Designing a minibinder against an MmcQ/YjbR family DNA-binding protein

This site mixes oily tryptophan, tyrosine and aliphatic side chains with positively charged lysines and arginines, so a binder must cover the former while accommodating the latter. The target is an MmcQ/YjbR family DNA-binding protein from Gemmatimonadota, possibly a single domain of it. All structures and binding effects described here are computed, and none has been measured.

Target sequence: MSAADLPADAGPPADRNALDRVRAICLSLPEAFEQAAWGEPTFRVRKKIFAMHASAGTHHGRGRDGLWCAAPVGVQQMLVRARPDAYFIPPYVGVKGWIGIHIDAVDDAELRGLIIQSYCRIAPRKLQALVED

Starting binder, 92 residues: SVVLSPGMPILHLEKLLGDNKDPSPEEFKKIAEIGIKELKEVAEEYAAENPDIPKARGAVLAPPLTDEQQDVLEEFAKKEGIEIEVFLFYNN

Predicted complex (target, then binder):
Amino acid sequence: MSAADLPADAGPPADRNALDRVRAICLSLPEAFEQAAWGEPTFRVRKKIFAMHASAGTHHGRGRDGLWCAAPVGVQQMLVRARPDAYFIPPYVGVKGWIGIHIDAVDDAELRGLIIQSYCRIAPRKLQALVED
Amino acid sequence: SVVLSPGMPILHLEKLLGDNKDPSPEEFKKIAEIGIKELKEVAEEYAAENPDIPKARGAVLAPPLTDEQQDVLEEFAKKEGIEIEVFLFYNN
């Protein structure tokens, strides 16, 4: 594939605030809403947190803006092993398999996939059926 | 069943539930009360020794909860004056 065939659209994710990217995805999901916890945005469905933002300036983000998501058994270790530049074990919840994502290290498609995976583990089945893709 | 992580006491609710994966409402209320009171004690002690922590707070790690069960936890936390956040986990 030549350089002329590469997408010109790699419009830099760096032009967008990490939290804005997360909000755009999270708040598109059925009945999702944002609520602060411990000074950080969290994204919830039916009261339950499916994603929590961790600011770069706190120990929760490991020096970079992070997002904590629930993950299937074994996925946390696989992601951290395969891409330690993008994934980490978050504090408090990492012992139960949640995954930490360095938001600046993943594109929107990957971020969306991880967020949807977390949402679908948390949300009632009726709402899961409404998720597109 | 409270573990103190740096800056955050953590209640591992599954340890109080044990093998009872479907507690009655009365059983769950007792478990929630025990857990929240334990979490409050650790959280208040930590906050008293760390002036940068403005209010007693804690995290609750739980297996999947019904909305009613989560409400029970939140109600006890409010009564005890501790801020909690609940994170669910699944064993597949």

At the outset, the binder's fourth strand runs along the target, setting F87 among the target's W38, I49, M52, V93 and W98. Binder M8 and I10 lean on target Y92, while D67 and D71 in the binder's third helix pair with target K48 and K47. Each step edits the binder and is compared with the parent sequence, the best design up to that point.

Step 1. Rate E85R: is it expected to help, hurt or be neutral? Prediction: it hurts badly. In the fourth strand, glutamate forms a salt bridge with target R44 and touches A37 and W38. Arginine gives up the bridge, hydrogen-bonds to the target's A37 backbone and reaches I49 and M52, while binder F87 loses touch with target W38. Its bulky charged tip may intrude on the oily patch around binder F87.

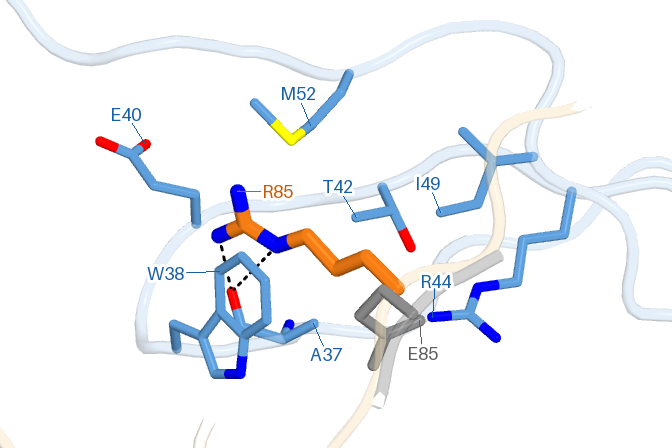
E85R near target A37, W38, R44, I49 and M52, with the old side chain gray, the new one orange and target residues blue. Only one of the repeated predictions is pictured each time, with dashes for its possible hydrogen bonds; the text goes by what most predictions agree on, which may be fewer bonds.

Step 2. How does F89Y/Y90Q alter the interaction with the target? Prediction: it leaves it essentially unaltered. At the end of the fourth strand, tyrosine rests on target K96 as phenylalanine did. In the following loop, glutamine keeps the old contacts with target R121 and adds a hydrogen bond, to no evident benefit.

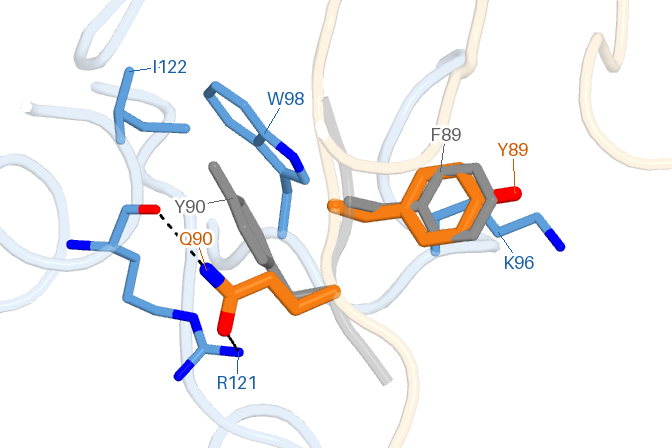
F89Y/Y90Q with target K96, W98, R121 and I122.

Step 3. If L88N were built, would it beat the parent sequence at binding? Prediction: probably not; it would fall far short. This fourth-strand leucine lies against target K48 and I122. Asparagine keeps the K48 contact and the backbone hydrogen bond to target W98, but loses I122. A short polar amide is probably a poor cover for this greasy spot.

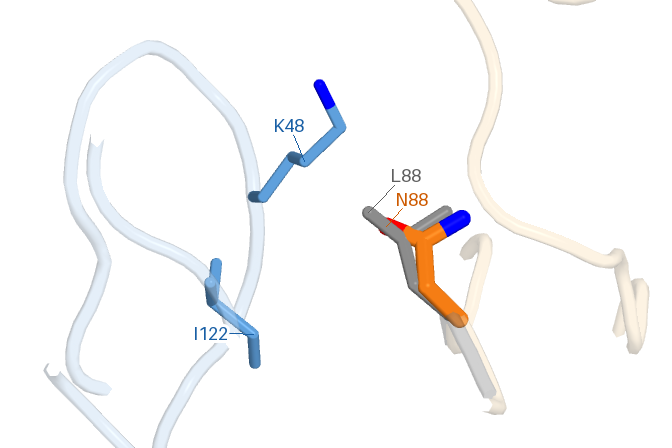
L88N beside target K48 and I122.

Step 4. Would A59M outcompete the parent sequence for the target? Prediction: yes, plausibly it would. From the third strand, alanine reaches only target W38, whereas methionine also reaches Y92 and V93. Binder R57 settles onto target W38 too, although binder L61 lets go of V93. The longer, flexible side chain seems to fill spare hydrophobic space. A59M is carried forward.

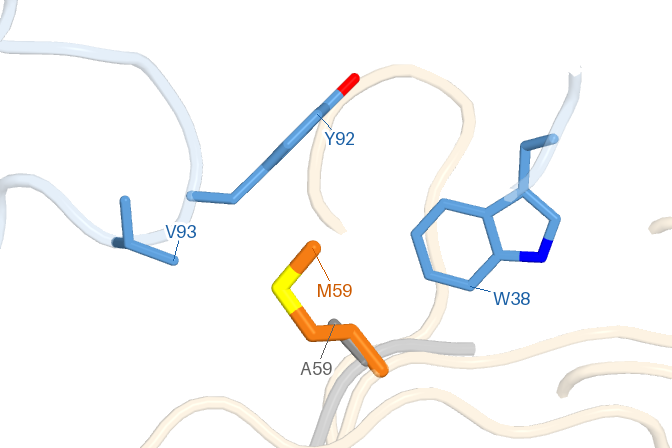
A59M among target W38, Y92 and V93.

Step 5. What is the verdict on I84V: tighter, looser or the same binding? Prediction: the same. Neither residue at this fourth-strand position makes lasting contact with the target, so trimming one carbon probably changes little at the interface.

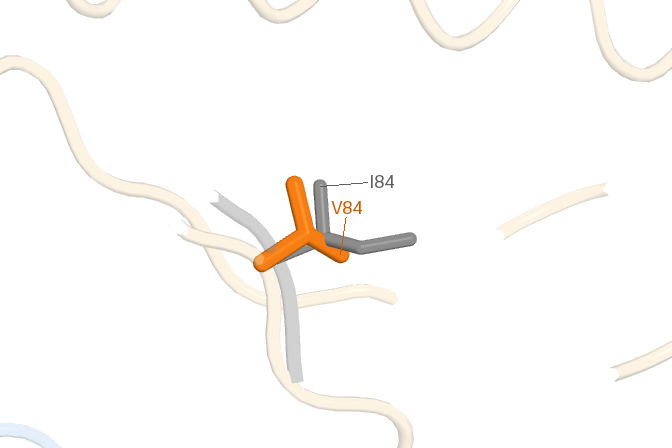
I84V, with no target residue near enough to be drawn.

Step 6. Does E85V help, hurt or make no difference? Prediction: it is neutral. Valine stays on target W38 but gives up the A37 contact and the R44 salt bridge, while binder F87 picks up target W68. The bridge appears dispensable, so its loss alone is unlikely to explain the arginine result.

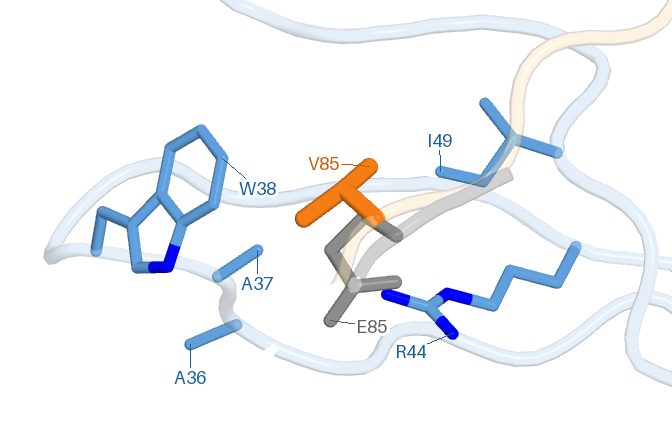
E85V near target A37, W38, R44 and I49.

Step 7. State how L61P changes the interaction. Prediction: the interaction is diminished. Both residues touch target K96, and binder E83 even gains a hydrogen bond to target W38, so the contacts do not explain the decline. Proline lacks a backbone NH and may disturb the binder's third strand.

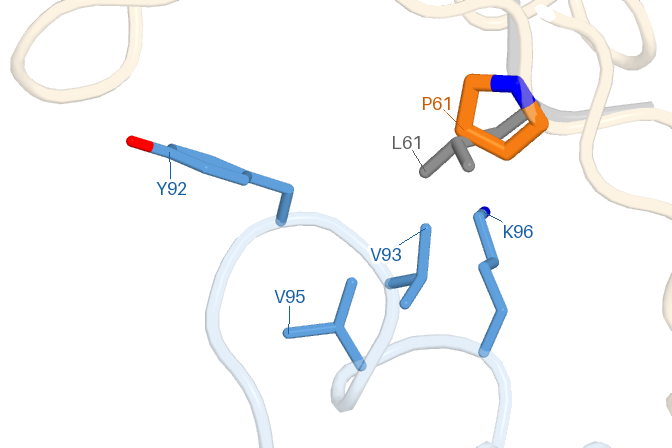
L61P with target Y92, V93, V95 and K96.

Step 8. Supposing E74W were made, would it bind better than the parent sequence? Prediction: probably not; they would be even. This third-helix glutamate forms a salt bridge with target K47, and tryptophan lies against that lysine instead. Binder Q70 trades its hydrogen bond to the target's K47 backbone for contact with K48. Lysine offers both a charge and a hydrocarbon stem, which may make the exchange a fair one.

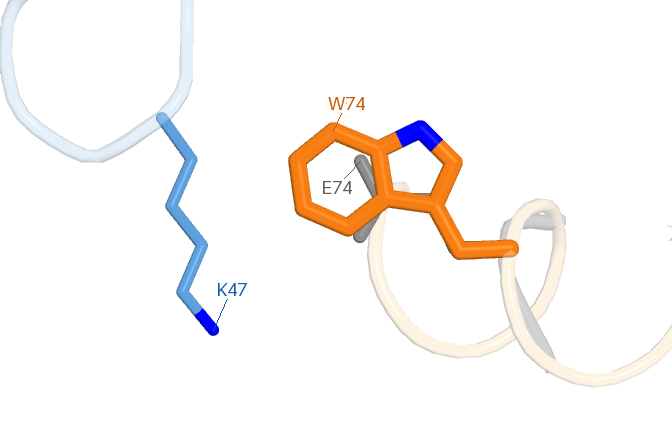
E74W beside target K47.

Step 9. Would M8D win against the parent sequence in competition for the target? Prediction: no, plausibly it would lose by a wide margin. Methionine in the second strand nestles against target W38 and Y92. Aspartate touches both and adds a hydrogen bond to Y92, but that probably cannot repay the cost of stripping water from a charge between aromatic rings.

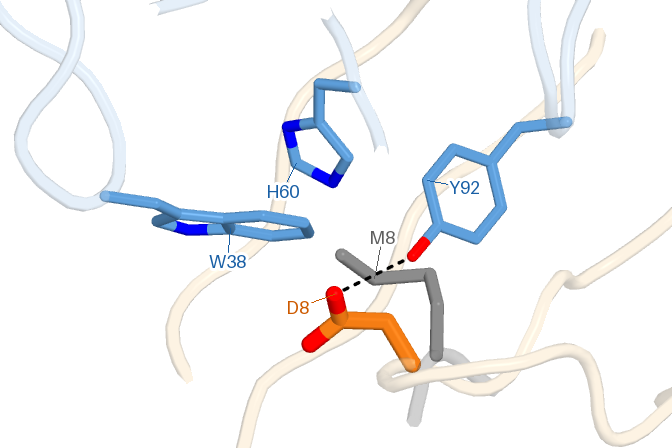
M8D near target W38, H60 and Y92.

Step 10. Give a verdict on S5I/Q70E: tighter, looser or unchanged? Prediction: much looser. In the first strand, isoleucine touches target Y92 as serine did. In the third helix, glutamate replaces a hydrogen bond to the target's K47 backbone with a salt bridge to K48. These contacts do not account for so large a drop, and neither edit can be blamed separately.

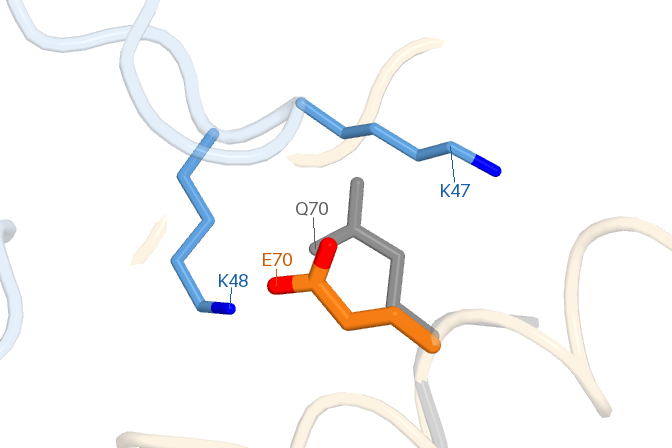
Q70E with target K47 and K48.

Step 11. Rate Q70W: helpful, harmful or neutral? Prediction: neutral. Tryptophan also forfeits the hydrogen bond to the target's K47 backbone, and lies against K47 and K48 instead. That bond therefore looks replaceable, and its loss is a weak explanation for the previous step.

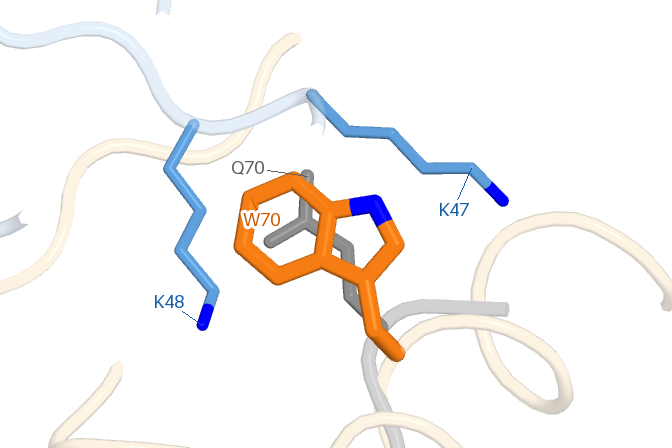
Q70W against target K47 and K48.

Step 12. What does P6E do to the interaction? Prediction: the interaction is enhanced. Proline in this binder loop offers a backbone hydrogen bond to target Y92. Glutamate keeps it, rests against Y92 and hydrogen-bonds to target H59. Binder S5 slips off Y92, while binder F87 gains target W68 and binder N92 bonds to target R121. A longer side chain with a polar tip may suit this border between ring and polar surface. P6E joins the parent sequence.

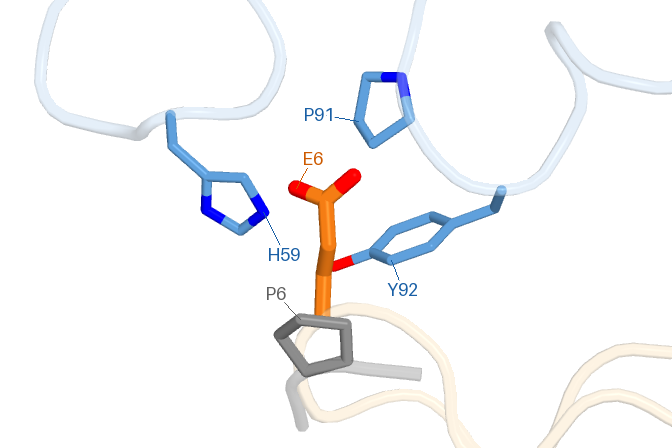
P6E near target H59, P91 and Y92.

Step 13. If built, would E85K/L88I surpass the parent sequence? Prediction: probably not; the two would bind about equally. Lysine loses the bridge to target R44 and reaches I49 and M52, much as arginine did. Isoleucine retains the backbone bond to target W98 and leans on I122 rather than K48. The edits could offset each other, but positive charge at binder position 85 is apparently not always costly. The contacts do not explain why arginine fared differently.

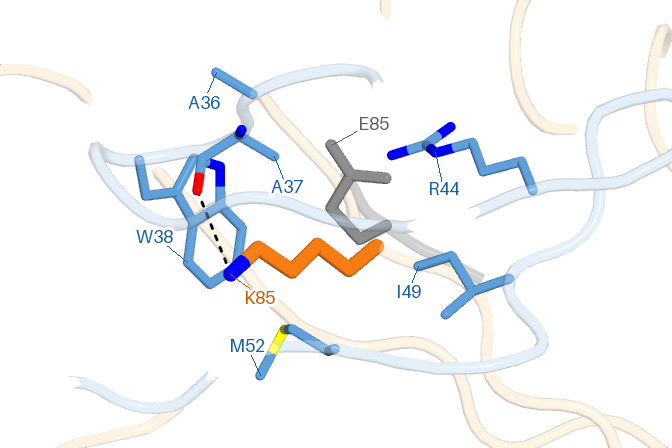
E85K with target A37, W38, R44, I49 and M52.

Step 14. Would F87W outcompete the parent sequence? Prediction: no, plausibly it would lose. Tryptophan meets the same target residues as phenylalanine, namely I49, M52, W68, V93 and W98, while binder N92 loses its bond to target R121. The pocket may already be well filled, leaving the larger ring to crowd it.

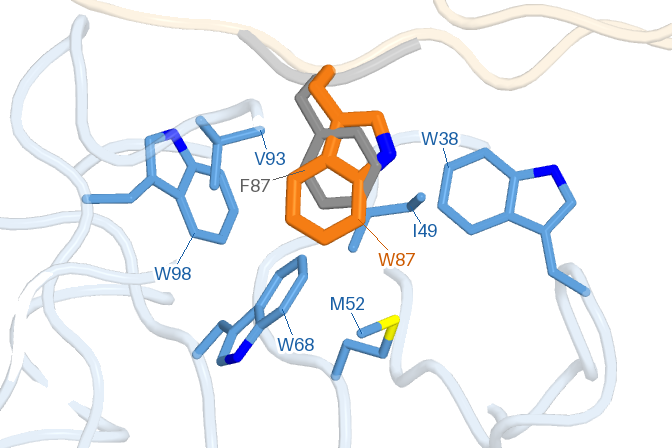
F87W among target W38, I49, M52, W68, V93 and W98.

Step 15. Is binding with R57K/E85A tighter, looser or the same? Prediction: the same. Lysine in the third strand rests on target W38 as arginine did. Alanine also touches W38 but drops the target's A37 and R44, while binder E83 gains hydrogen bonds to W38. Once again the R44 salt bridge seems optional.

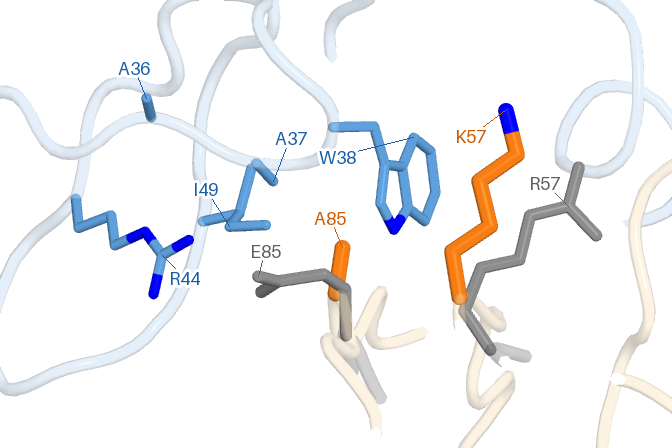
R57K/E85A near target A37, W38 and R44.

Step 16. Rate F89W/Y90R: does it help, hurt or do neither? Prediction: it helps. Tryptophan takes over the contact with target K96. Arginine still lies against target R121 and bonds to its backbone, despite bringing like charges together. Binder N92 gains a backbone-to-backbone hydrogen bond with target V73. A broader ring on the lysine or a better-seated tail could be responsible, but neither edit is tested alone. Both are carried forward.

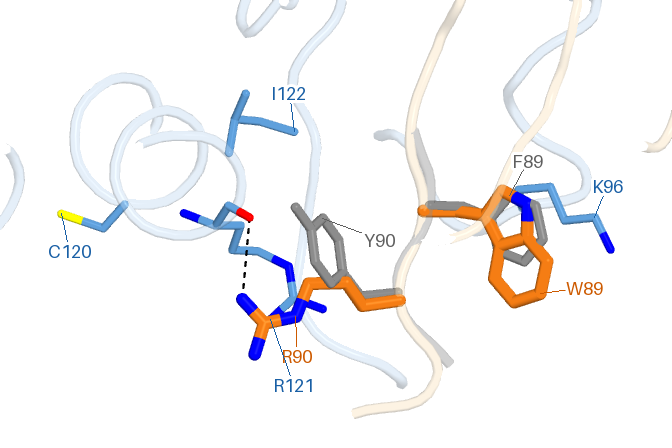
F89W/Y90R with target K96, C120, R121 and I122.

Step 17. How does L88W/N92E affect the interaction? Prediction: the interaction is diminished. Tryptophan adds contact with target I122, but glutamate at the binder's terminus loses the backbone bond to target V73. Binder L65 and Q70 also lose their hydrogen bonds to target K48 and K47. The large ring may displace these neighbors, though either edit could be at fault.

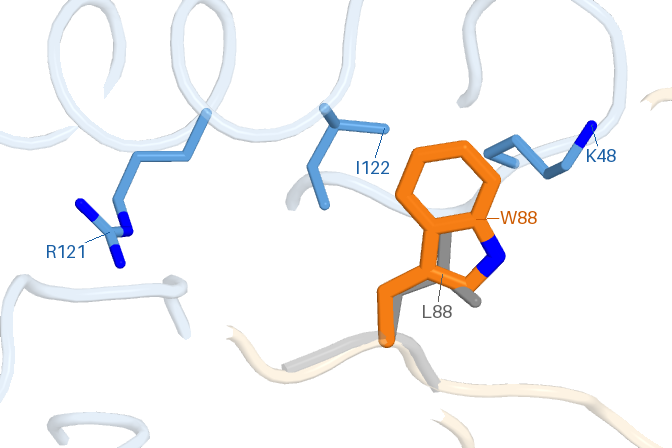
L88W beside target K48, R121 and I122.

Step 18. Assuming M8W/E14W were built, would it beat the parent sequence? Prediction: probably not; it would trail far behind. Tryptophan at binder position 8 still touches target W38 and Y92. In the first helix, the other tryptophan replaces a salt bridge to target K96 with simple packing, and binder F87 loses target W68. Crowding, the lost charge pair or both may be to blame.

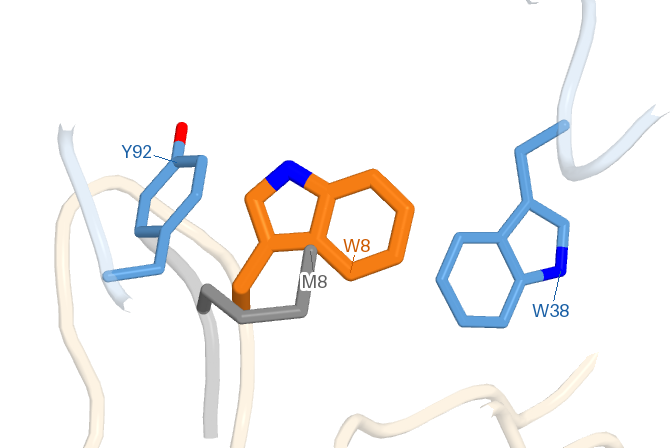
M8W with target W38 and Y92.

Step 19. Would S5K outcompete the parent sequence? Prediction: plausibly not; they look evenly matched. Serine now only grazes target Y92, and lysine does no more. Binder F87 loses target W68 with no evident cost.

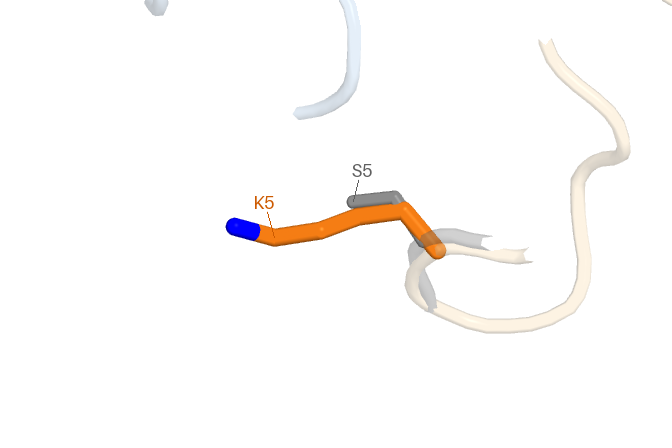
S5K, with no target residue close enough to be shown.

The best design carries P6E/A59M/F89W/Y90R and is predicted to bind far better than the starting binder. In its confidently modelled interface, binder E6 still rests on target Y92 but forms a salt bridge with target R62 in place of the bond to H59.

Final sequence: SVVLSEGMPILHLEKLLGDNKDPSPEEFKKIAEIGIKELKEVAEEYAAENPDIPKARGMVLAPPLTDEQQDVLEEFAKKEGIEIEVFLWRNN

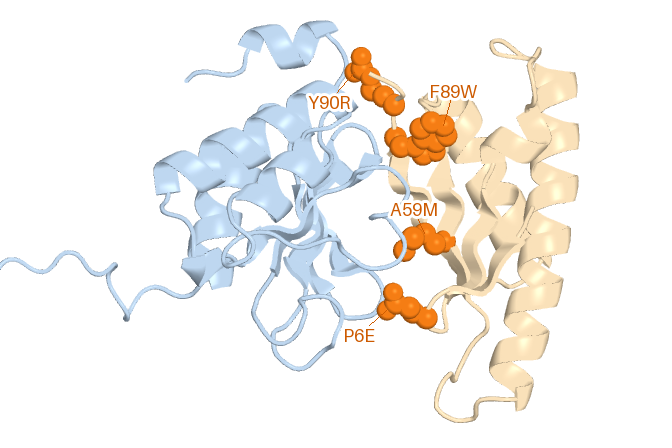
The whole final complex, with the target pale blue, the binder pale orange and side chains that differ from the start as orange spheres.

The predictions favor a hydrophobic center with side chains of well-matched size. That means phenylalanine at binder position 87 for the pocket around target I49, M52 and W98, methionines at binder positions 8 and 59 for target W38 and Y92, and leucine, or perhaps isoleucine, at binder position 88 beside target K48 and I122. Around this center, they favor binder E6 near target H59 and R62, and the binder pair W89 and R90 against target K96 and R121. Binder E14, D67 and D71 keep their salt bridges to target lysines, although their individual worth is untested. Binder positions 74 and 84 accept the changes tried, and positions 5, 70 and 85 accept some.

The predictions argue against aspartate at binder position 8, asparagine at 88, arginine at 85, proline at 61 and tryptophan at 87. They also disfavor S5I/Q70E, L88W/N92E and M8W/E14W as pairs. On this target, a new hydrogen bond or salt bridge does not reliably improve predicted binding, and it appears to be a poor trade for well-fitted hydrophobic contact.